# Editing a minibinder against a PemK/MazF family toxin

The target is a type II toxin-antitoxin system PemK/MazF family toxin from Bacillaceae.

Target sequence: MIRMMDIMMFEKRDIVLVPFPFSDKDASKRRPAVILSHNEHYRRYGKYVCAAITSQANSKLRNRYEYKLMDTLSVGLIYADQWVLPNKIFTIEDRLIIKKLGAMSEYDFNQVISMFYEIFF

Starting minibinder: MSEADEFFEEVLKEIPDDNRKEALKEMYKEMKEKLSDNGLIILLEVYRDGSYDDLLDIYNFLQS

Predicted structure:
């Protein structure tokens, strides 16, 4: 017996490597991102909702918030200082996700979710 | 007029098709009841950089 969830490649809180769709100059650029959406969202809509993870916290847009990750190298990221910014939210089909790097810590993920609720609502 | 409303009017001007304009107007009306100004601006940027479906996917996520 193979459950449909066992077939899913990725889950909420996974840190994944994705092509950067709105790269300023180079479509070969790859960025880490965290999956925000529940597994049920993927099953219903066929896409993951993600937030990009960046080493450049310098956002000029009306960004009241940024969240600096507490755990980076231990969860598969390559830079010690990385952030999630609320304006880096996007959707992606699973076939475009390159690979899983790790899973964001529960603490960091809860803080990221809180940031998105604070910004959007 | 809020900052989000001003940005919304700019985005509307960029849409040549009346059916697409009307769809976005109806979506904005619903989003405005649920989201902050900052949230509205971010989702309008998602629409402009991507598609209506991208906007709707993220909005549905935010409501779940």
């Amino acid at each position: 017996m193979i459950r449909m969830m066992d077939i899913m490649m990725f889950e909420k809180r996974d840190i994944v490597l994705v092509p950067f769709p709105f790269s300023d100059k180079d479509a070969s650029k790859r960025r880490p991102a965290v999956i925000l959406s529940h597994n049920e969202h993927y099953r219903r809509y066929g896409k993951y909702v993600c937030a990009a993870i960046t080493s450049q916290a310098n956002s000029k847009l009306r960004n009241r918030y940024e969240y600096k990750l507490m755990d980076t190298l231990s969860v598969g990221l390559i830079y010690a200082d990385q952030w999630v910014l609320p304006n880096k939210i996007f959707t992606i089909e699973d076939r475009l996700i390159i690979k899983k790097l790790g899973a964001m810590s529960e603490y960091d993920f809860n803080q990221v979710i809180s940031m998105f609720y604070e910004i959007f609502f | 007029m809020s900052e989000a409303d001003e940005f919304f009017e700019e985005v509307l001007k960029e849409i040549p098709d009346d059916n697409r304009k009307e769809a976005l107007k109806e979506m904005y009306k619903e989003m405005k009841e649920k989201l902050s100004d900052n949230g509205l601006i971010i989702l309008l940027e998602v629409y402009r950089d991507g598609s209506y479906d991208d906007l709707l996917d993220i909005y549905n996520f935010l409501q779940s």

All structures and binding effects here are computed estimates that still need experimental confirmation.

## Position 61 on helix 4

The first step changes F to T at position 61 of the binder. The predicted bond with the target is weaker than in the reference, meaning the best design so far, which for now is the starting one.

F61 rests against the target's L36, S37 and V49. Threonine still reaches S37 and V49 but loses L36. Elsewhere, binder S36 slips off target F121, and binder N60 off target Y45. A small, polar side chain probably leaves too much of this mostly hydrophobic site empty, so F61 stays.

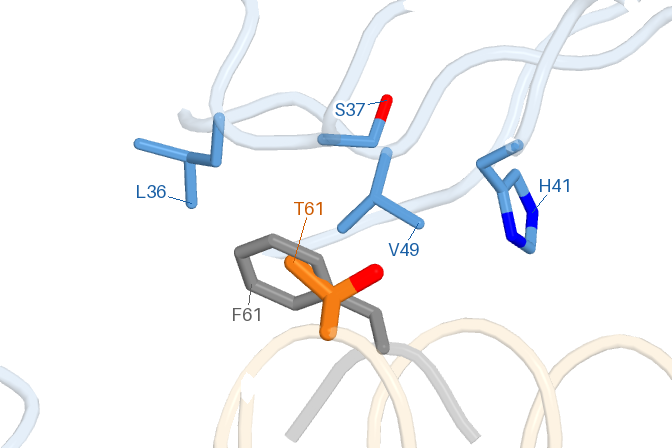
F to T at position 61 beside target L36, S37, H41 and V49, with the old side chain in gray, the new one in orange and the target's residues in blue. Only one of the repeated predictions is pictured each time, with dashes for its possible hydrogen bonds; the discussion ignores those that don't recur across predictions.

## Helix 3 and its surroundings

Next comes G to W at position 39, in helix 3. The modelled interface is plausibly far less stable.

G39 just grazes the target's I119 and F120, and with tryptophan there the binder cannot be placed reliably. Glycine has no side chain and lets a helix lie very close to another surface, so the largest amino acid may simply have no room. The edit is dropped.

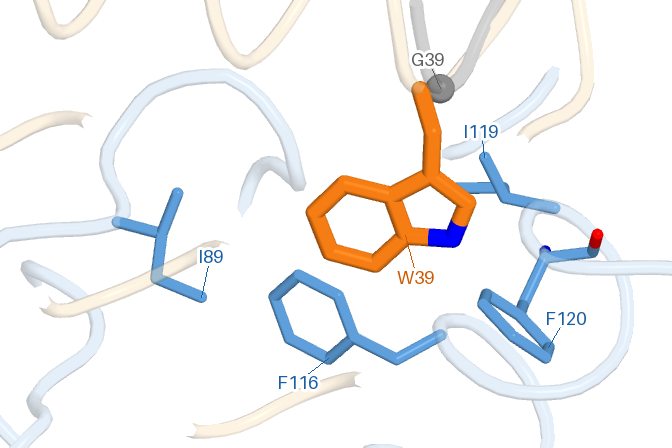
G to W at position 39, with target I89, F116, I119 and F120.

The following step combines K to S at position 34 with L to F at position 43. The computed call on binding is strongly unfavorable.

K34, in helix 2, only brushes target F120 and F121, while L43, in helix 3, sits against F120. The variant has no dependable bound structure. A rigid ring might crowd F120 where leucine fits, but this step alone cannot separate the edits. Neither is kept.

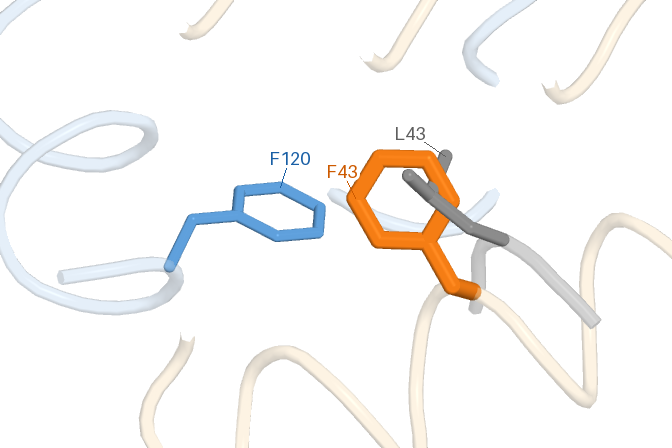
L to F at position 43, with target F120.

With I to F at position 42 and D to W at position 49, both in helix 3, the binder is expected to bind much less avidly than the reference.

I42 nestles against the target's P86, N87 and F120, whereas D49 has no lasting contact. No convincing complex emerges for the pair. Extra bulk at the already engaged position 42 is a reasonable suspect, though the tryptophan could also be responsible. Both are discarded.

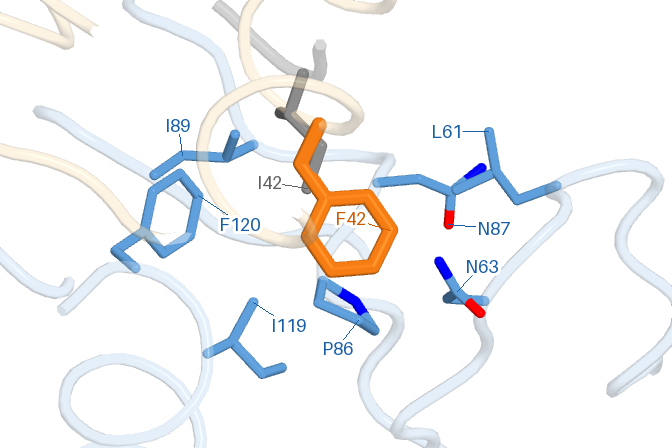
I to F at position 42, with target residues including P86, N87, I89 and F120.

Then comes I to F at position 41, on the same helix. In silico, affinity is about on par with the reference.

Isoleucine and phenylalanine both lean on the target's R62. Arginine's long, flexible side chain can probably accommodate either shape, and the ring finds no new partner. The reference keeps I41.

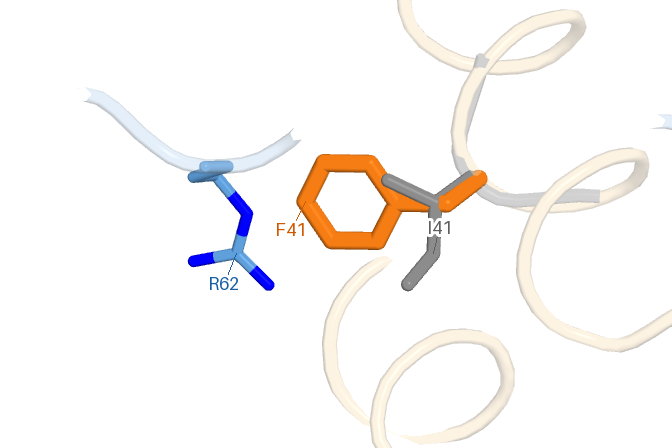
I to F at position 41, with target R62.

## The binding face of helix 4

This step pairs E to Y at position 3 with I to S at position 58. Under these edits, predicted binding is far worse.

E3, in helix 1, has no stable contact with the target. I58, in helix 4, covers target I89, F90 and T91. The variant's binding arrangement is too uncertain to read. Putting a small hydroxyl side chain on that largely nonpolar patch seems the likelier cause, although neither edit is tested alone. Both are set aside.

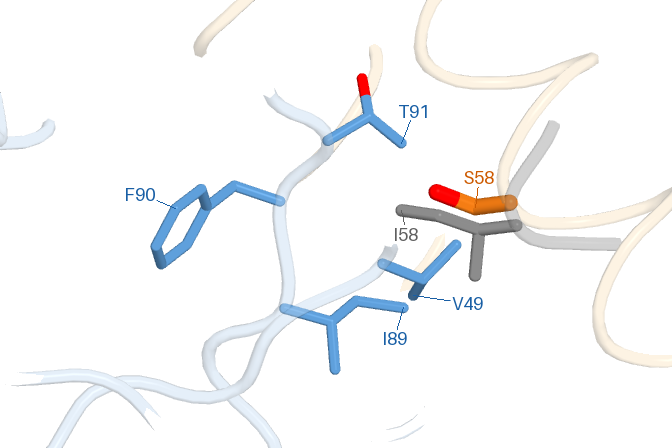
I to S at position 58, with target V49, I89, F90 and T91.

In the variant with D to E at position 57 and L to Y at position 62, the computed bond with the target is much weaker than in the reference.

D57 forms a salt bridge with target K47, and L62 lies against target F120 and F121. There is no trustworthy structure to show what replaces these contacts. Glutamate keeps the charge but lengthens the side chain, while tyrosine brings bulk and a hydroxyl to a hydrophobic spot. Either could be disruptive, and the reference stands.

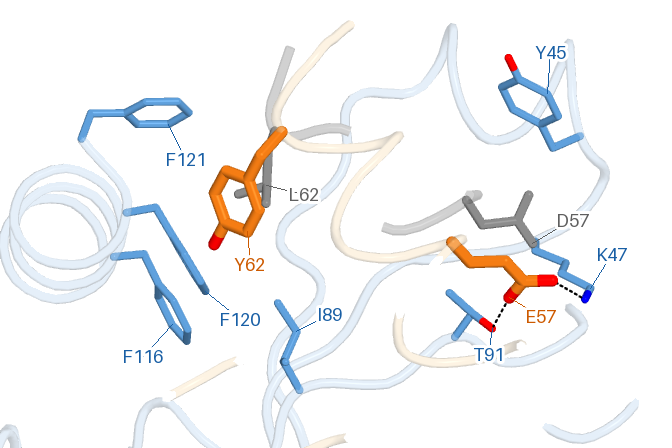
D to E at position 57 and L to Y at position 62, with target residues including K47, F120 and F121.

After F to W at position 61, the modelled interface is plausibly more stable.

Tryptophan keeps phenylalanine's contacts with target L36, S37 and V49 and extends to I89 and I113. Binder N38 also gains a hydrogen bond to target N63, while binder D57 loses its salt bridge to K47. Together with the threonine result, this suggests a roomy hydrophobic site that rewards a larger ring, even at the cost of a nearby charge pair. The W61 design becomes the reference.

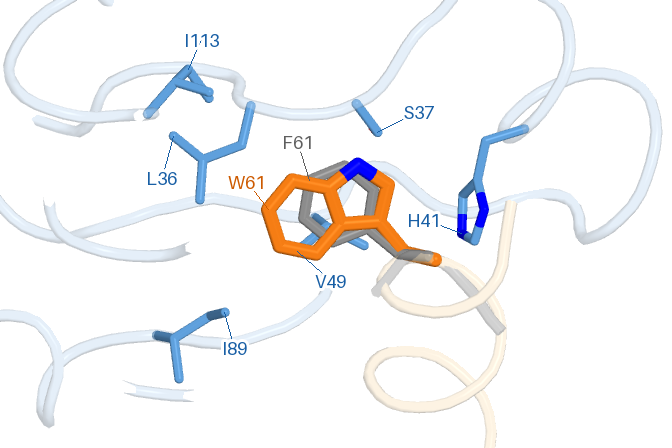
F to W at position 61, with target L36, S37, H41, V49, I89 and I113.

## Around the loop between helices 2 and 3

The next edit is N to E at position 38, near the start of helix 3. Its predicted effect on binding is favorable.

Asparagine touches and hydrogen-bonds to target N63. Glutamate gives that up and settles against target I119, while binder S36 loses touch with F121. These contacts do not clearly explain the gain. Glutamate generally suits a helix better than asparagine, particularly near its beginning, which may contribute. E38 joins W61 in the reference.

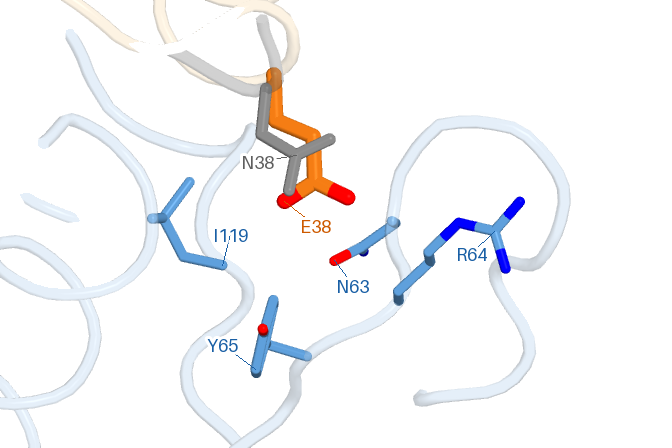
N to E at position 38, with target N63, R64, Y65 and I119.

With F to Y at position 7 and S to Q at position 36, the binder should bind about as avidly as the reference, according to the prediction.

In helix 1, either ring at position 7 meets target R62. In the loop, S36 hydrogen-bonds to the backbone of target I119 and F120. Glutamine shifts these bonds to E118 and I119, rests against I119, F120 and F121, and preserves a backbone-to-backbone bond with F120. Binder G39 adds its own backbone bond to I119. The extra contacts bring no net benefit, perhaps because holding a flexible side chain still has a cost. Neither edit is carried forward.

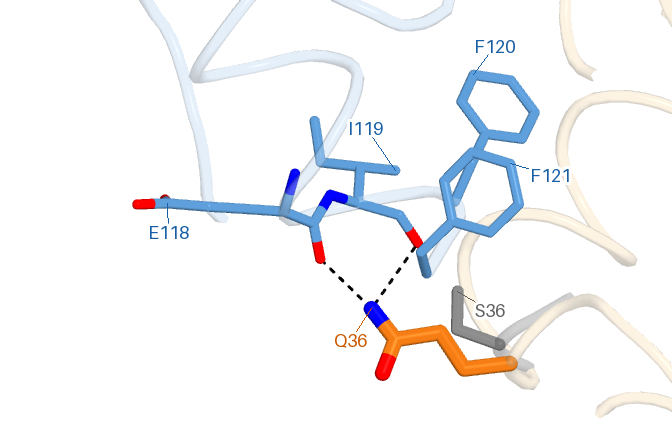
S to Q at position 36, with target E118, I119, F120 and F121.

K to S at position 34 now returns on its own. The variant's computed affinity roughly matches the reference.

Like lysine, serine only skims target F120 and F121, so little seems to depend on this side chain. That points to F43 as the problem in the earlier pair, although the reference has changed since then. K34 stays.

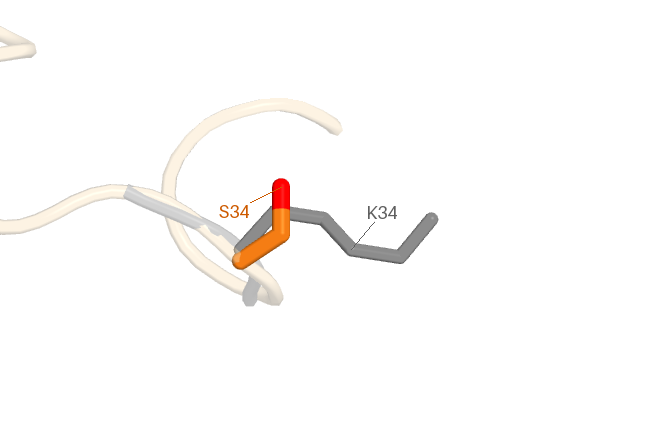
K to S at position 34, with no target residue close enough to be drawn.

## The middle of helix 4

Under I to V at position 58, predicted binding is worse.

In the current reference, I58 contacts target V49, I89, F90 and T91. Valine, one carbon shorter, retains only I89. Binder V46 picks up a contact with I89, which apparently does not compensate. The patch seems to need isoleucine's reach as well as its hydrophobicity, in keeping with the earlier serine variant. I58 is retained.

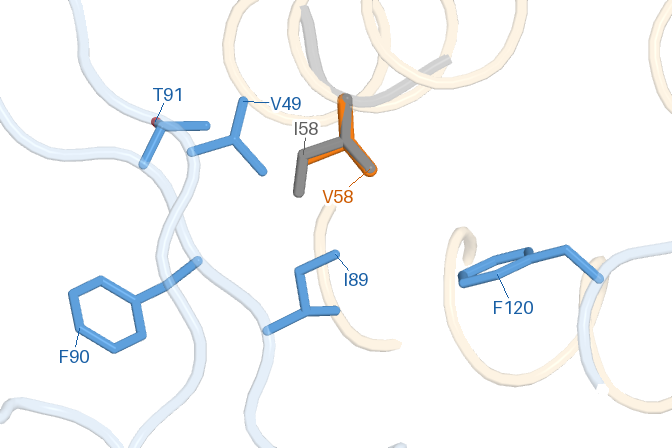
I to V at position 58, with target V49, I89, F90, T91 and F120.

The next variant has D to I at position 57 and N to K at position 60. Its bond with the target is predicted to be stronger than in the reference.

D57, without its salt bridge since W61 arrived, rests only on target Y45. Isoleucine touches Y45, K47 and T91, and a hydrogen bond involving backbone links it to H41. Position 60 stays against Y45 as lysine, and binder W61 gains a contact with target H41. Trading an unpaired charge for nonpolar surface could explain the improvement, but the credit belongs to the pair. Both edits enter the reference.

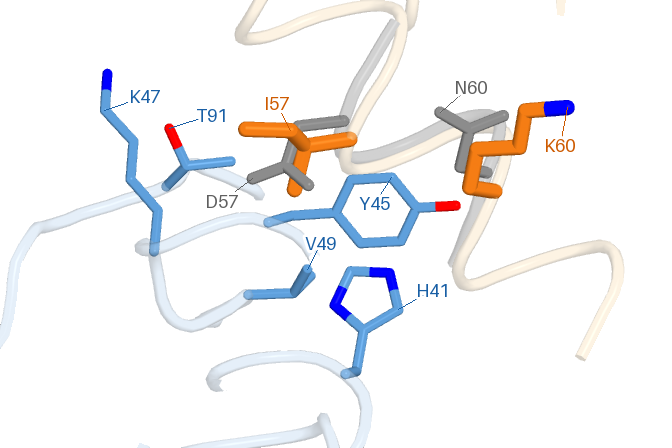
D to I at position 57 and N to K at position 60, with target H41, Y45, K47, V49 and T91.

## The loop and the outskirts of the interface

After S to T at position 36, the modelled interface is plausibly about as stable as before.

Threonine keeps serine's hydrogen bond to the backbone of target I119, the backbone-to-backbone bond with F120, and the F121 contact that the current reference has regained. It swaps the other hydrogen bond to F120 for packing against that residue, apparently an even trade. S36 remains.

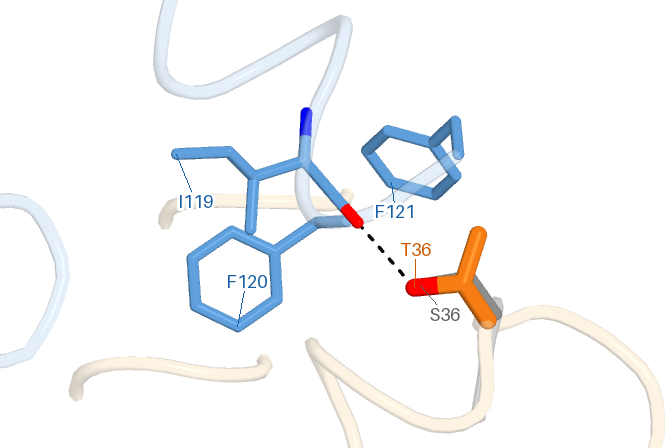
S to T at position 36, with target I119, F120 and F121.

For L to V at position 56, in helix 4, the computed call on binding is neutral.

Neither residue makes a persistent contact with the target. This probably explains why losing a carbon matters so much less here than at position 58. The edit is not adopted.

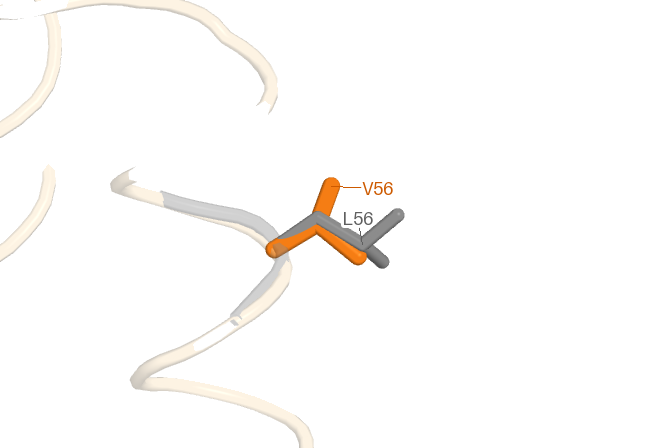
L to V at position 56, with no target residue close enough to be drawn.

With E to K at position 33, in helix 2, the binder is expected to bind about as avidly as the reference.

Neither glutamate nor lysine engages the target consistently, so the charge reversal seems to have nothing to act on. The reference keeps E33.

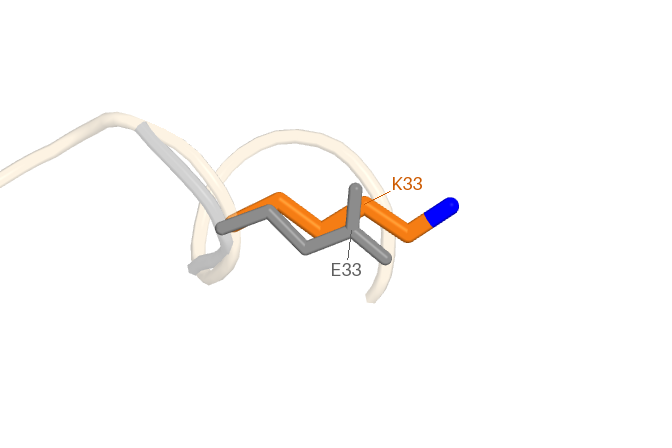
E to K at position 33, with no target residue close enough to be drawn.

## What the target wants across the interface

The best design overall carries N to E at position 38, D to I at position 57, N to K at position 60 and F to W at position 61. It is predicted to bind far better than the starting design, and its interface is modelled with confidence.

Final minibinder: MSEADEFFEEVLKEIPDDNRKEALKEMYKEMKEKLSDEGLIILLEVYRDGSYDDLLIIYKWLQS

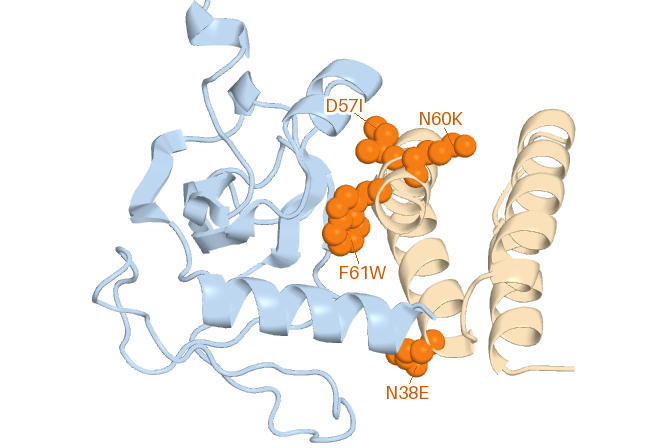
The whole final complex, with the target in pale blue, the binder in pale orange and the side chains that differ from the start as orange spheres.

The predictions favor a well-filled hydrophobic face on the binder's helix 4. Position 61 does best with a large aromatic: tryptophan spans target L36, S37, H41, V49, I89 and I113. Position 58 prefers isoleucine's full reach over target V49 and I89 to T91. I57 and K60 are favored as a pair beside target Y45, while binder D54 supplies a salt bridge to target K47 and a hydrogen bond to T91.

The other anchor is the target's I119 to F121. Binder L35, I42, L43 and L62 surround F120 with aliphatic side chains, and glutamate is favored over asparagine at position 38, beside I119. At position 36, a polar residue hydrogen-bonds to the target's backbone, and serine or threonine serves equally well.

The predictions argue against shrinking positions 58 or 61 and against bulk at G39. Aromatics at 42, 43 and 62 also look risky, though each is tested only alongside another edit. The edits at positions 33, 34, 41 and 56 make little difference to predicted binding.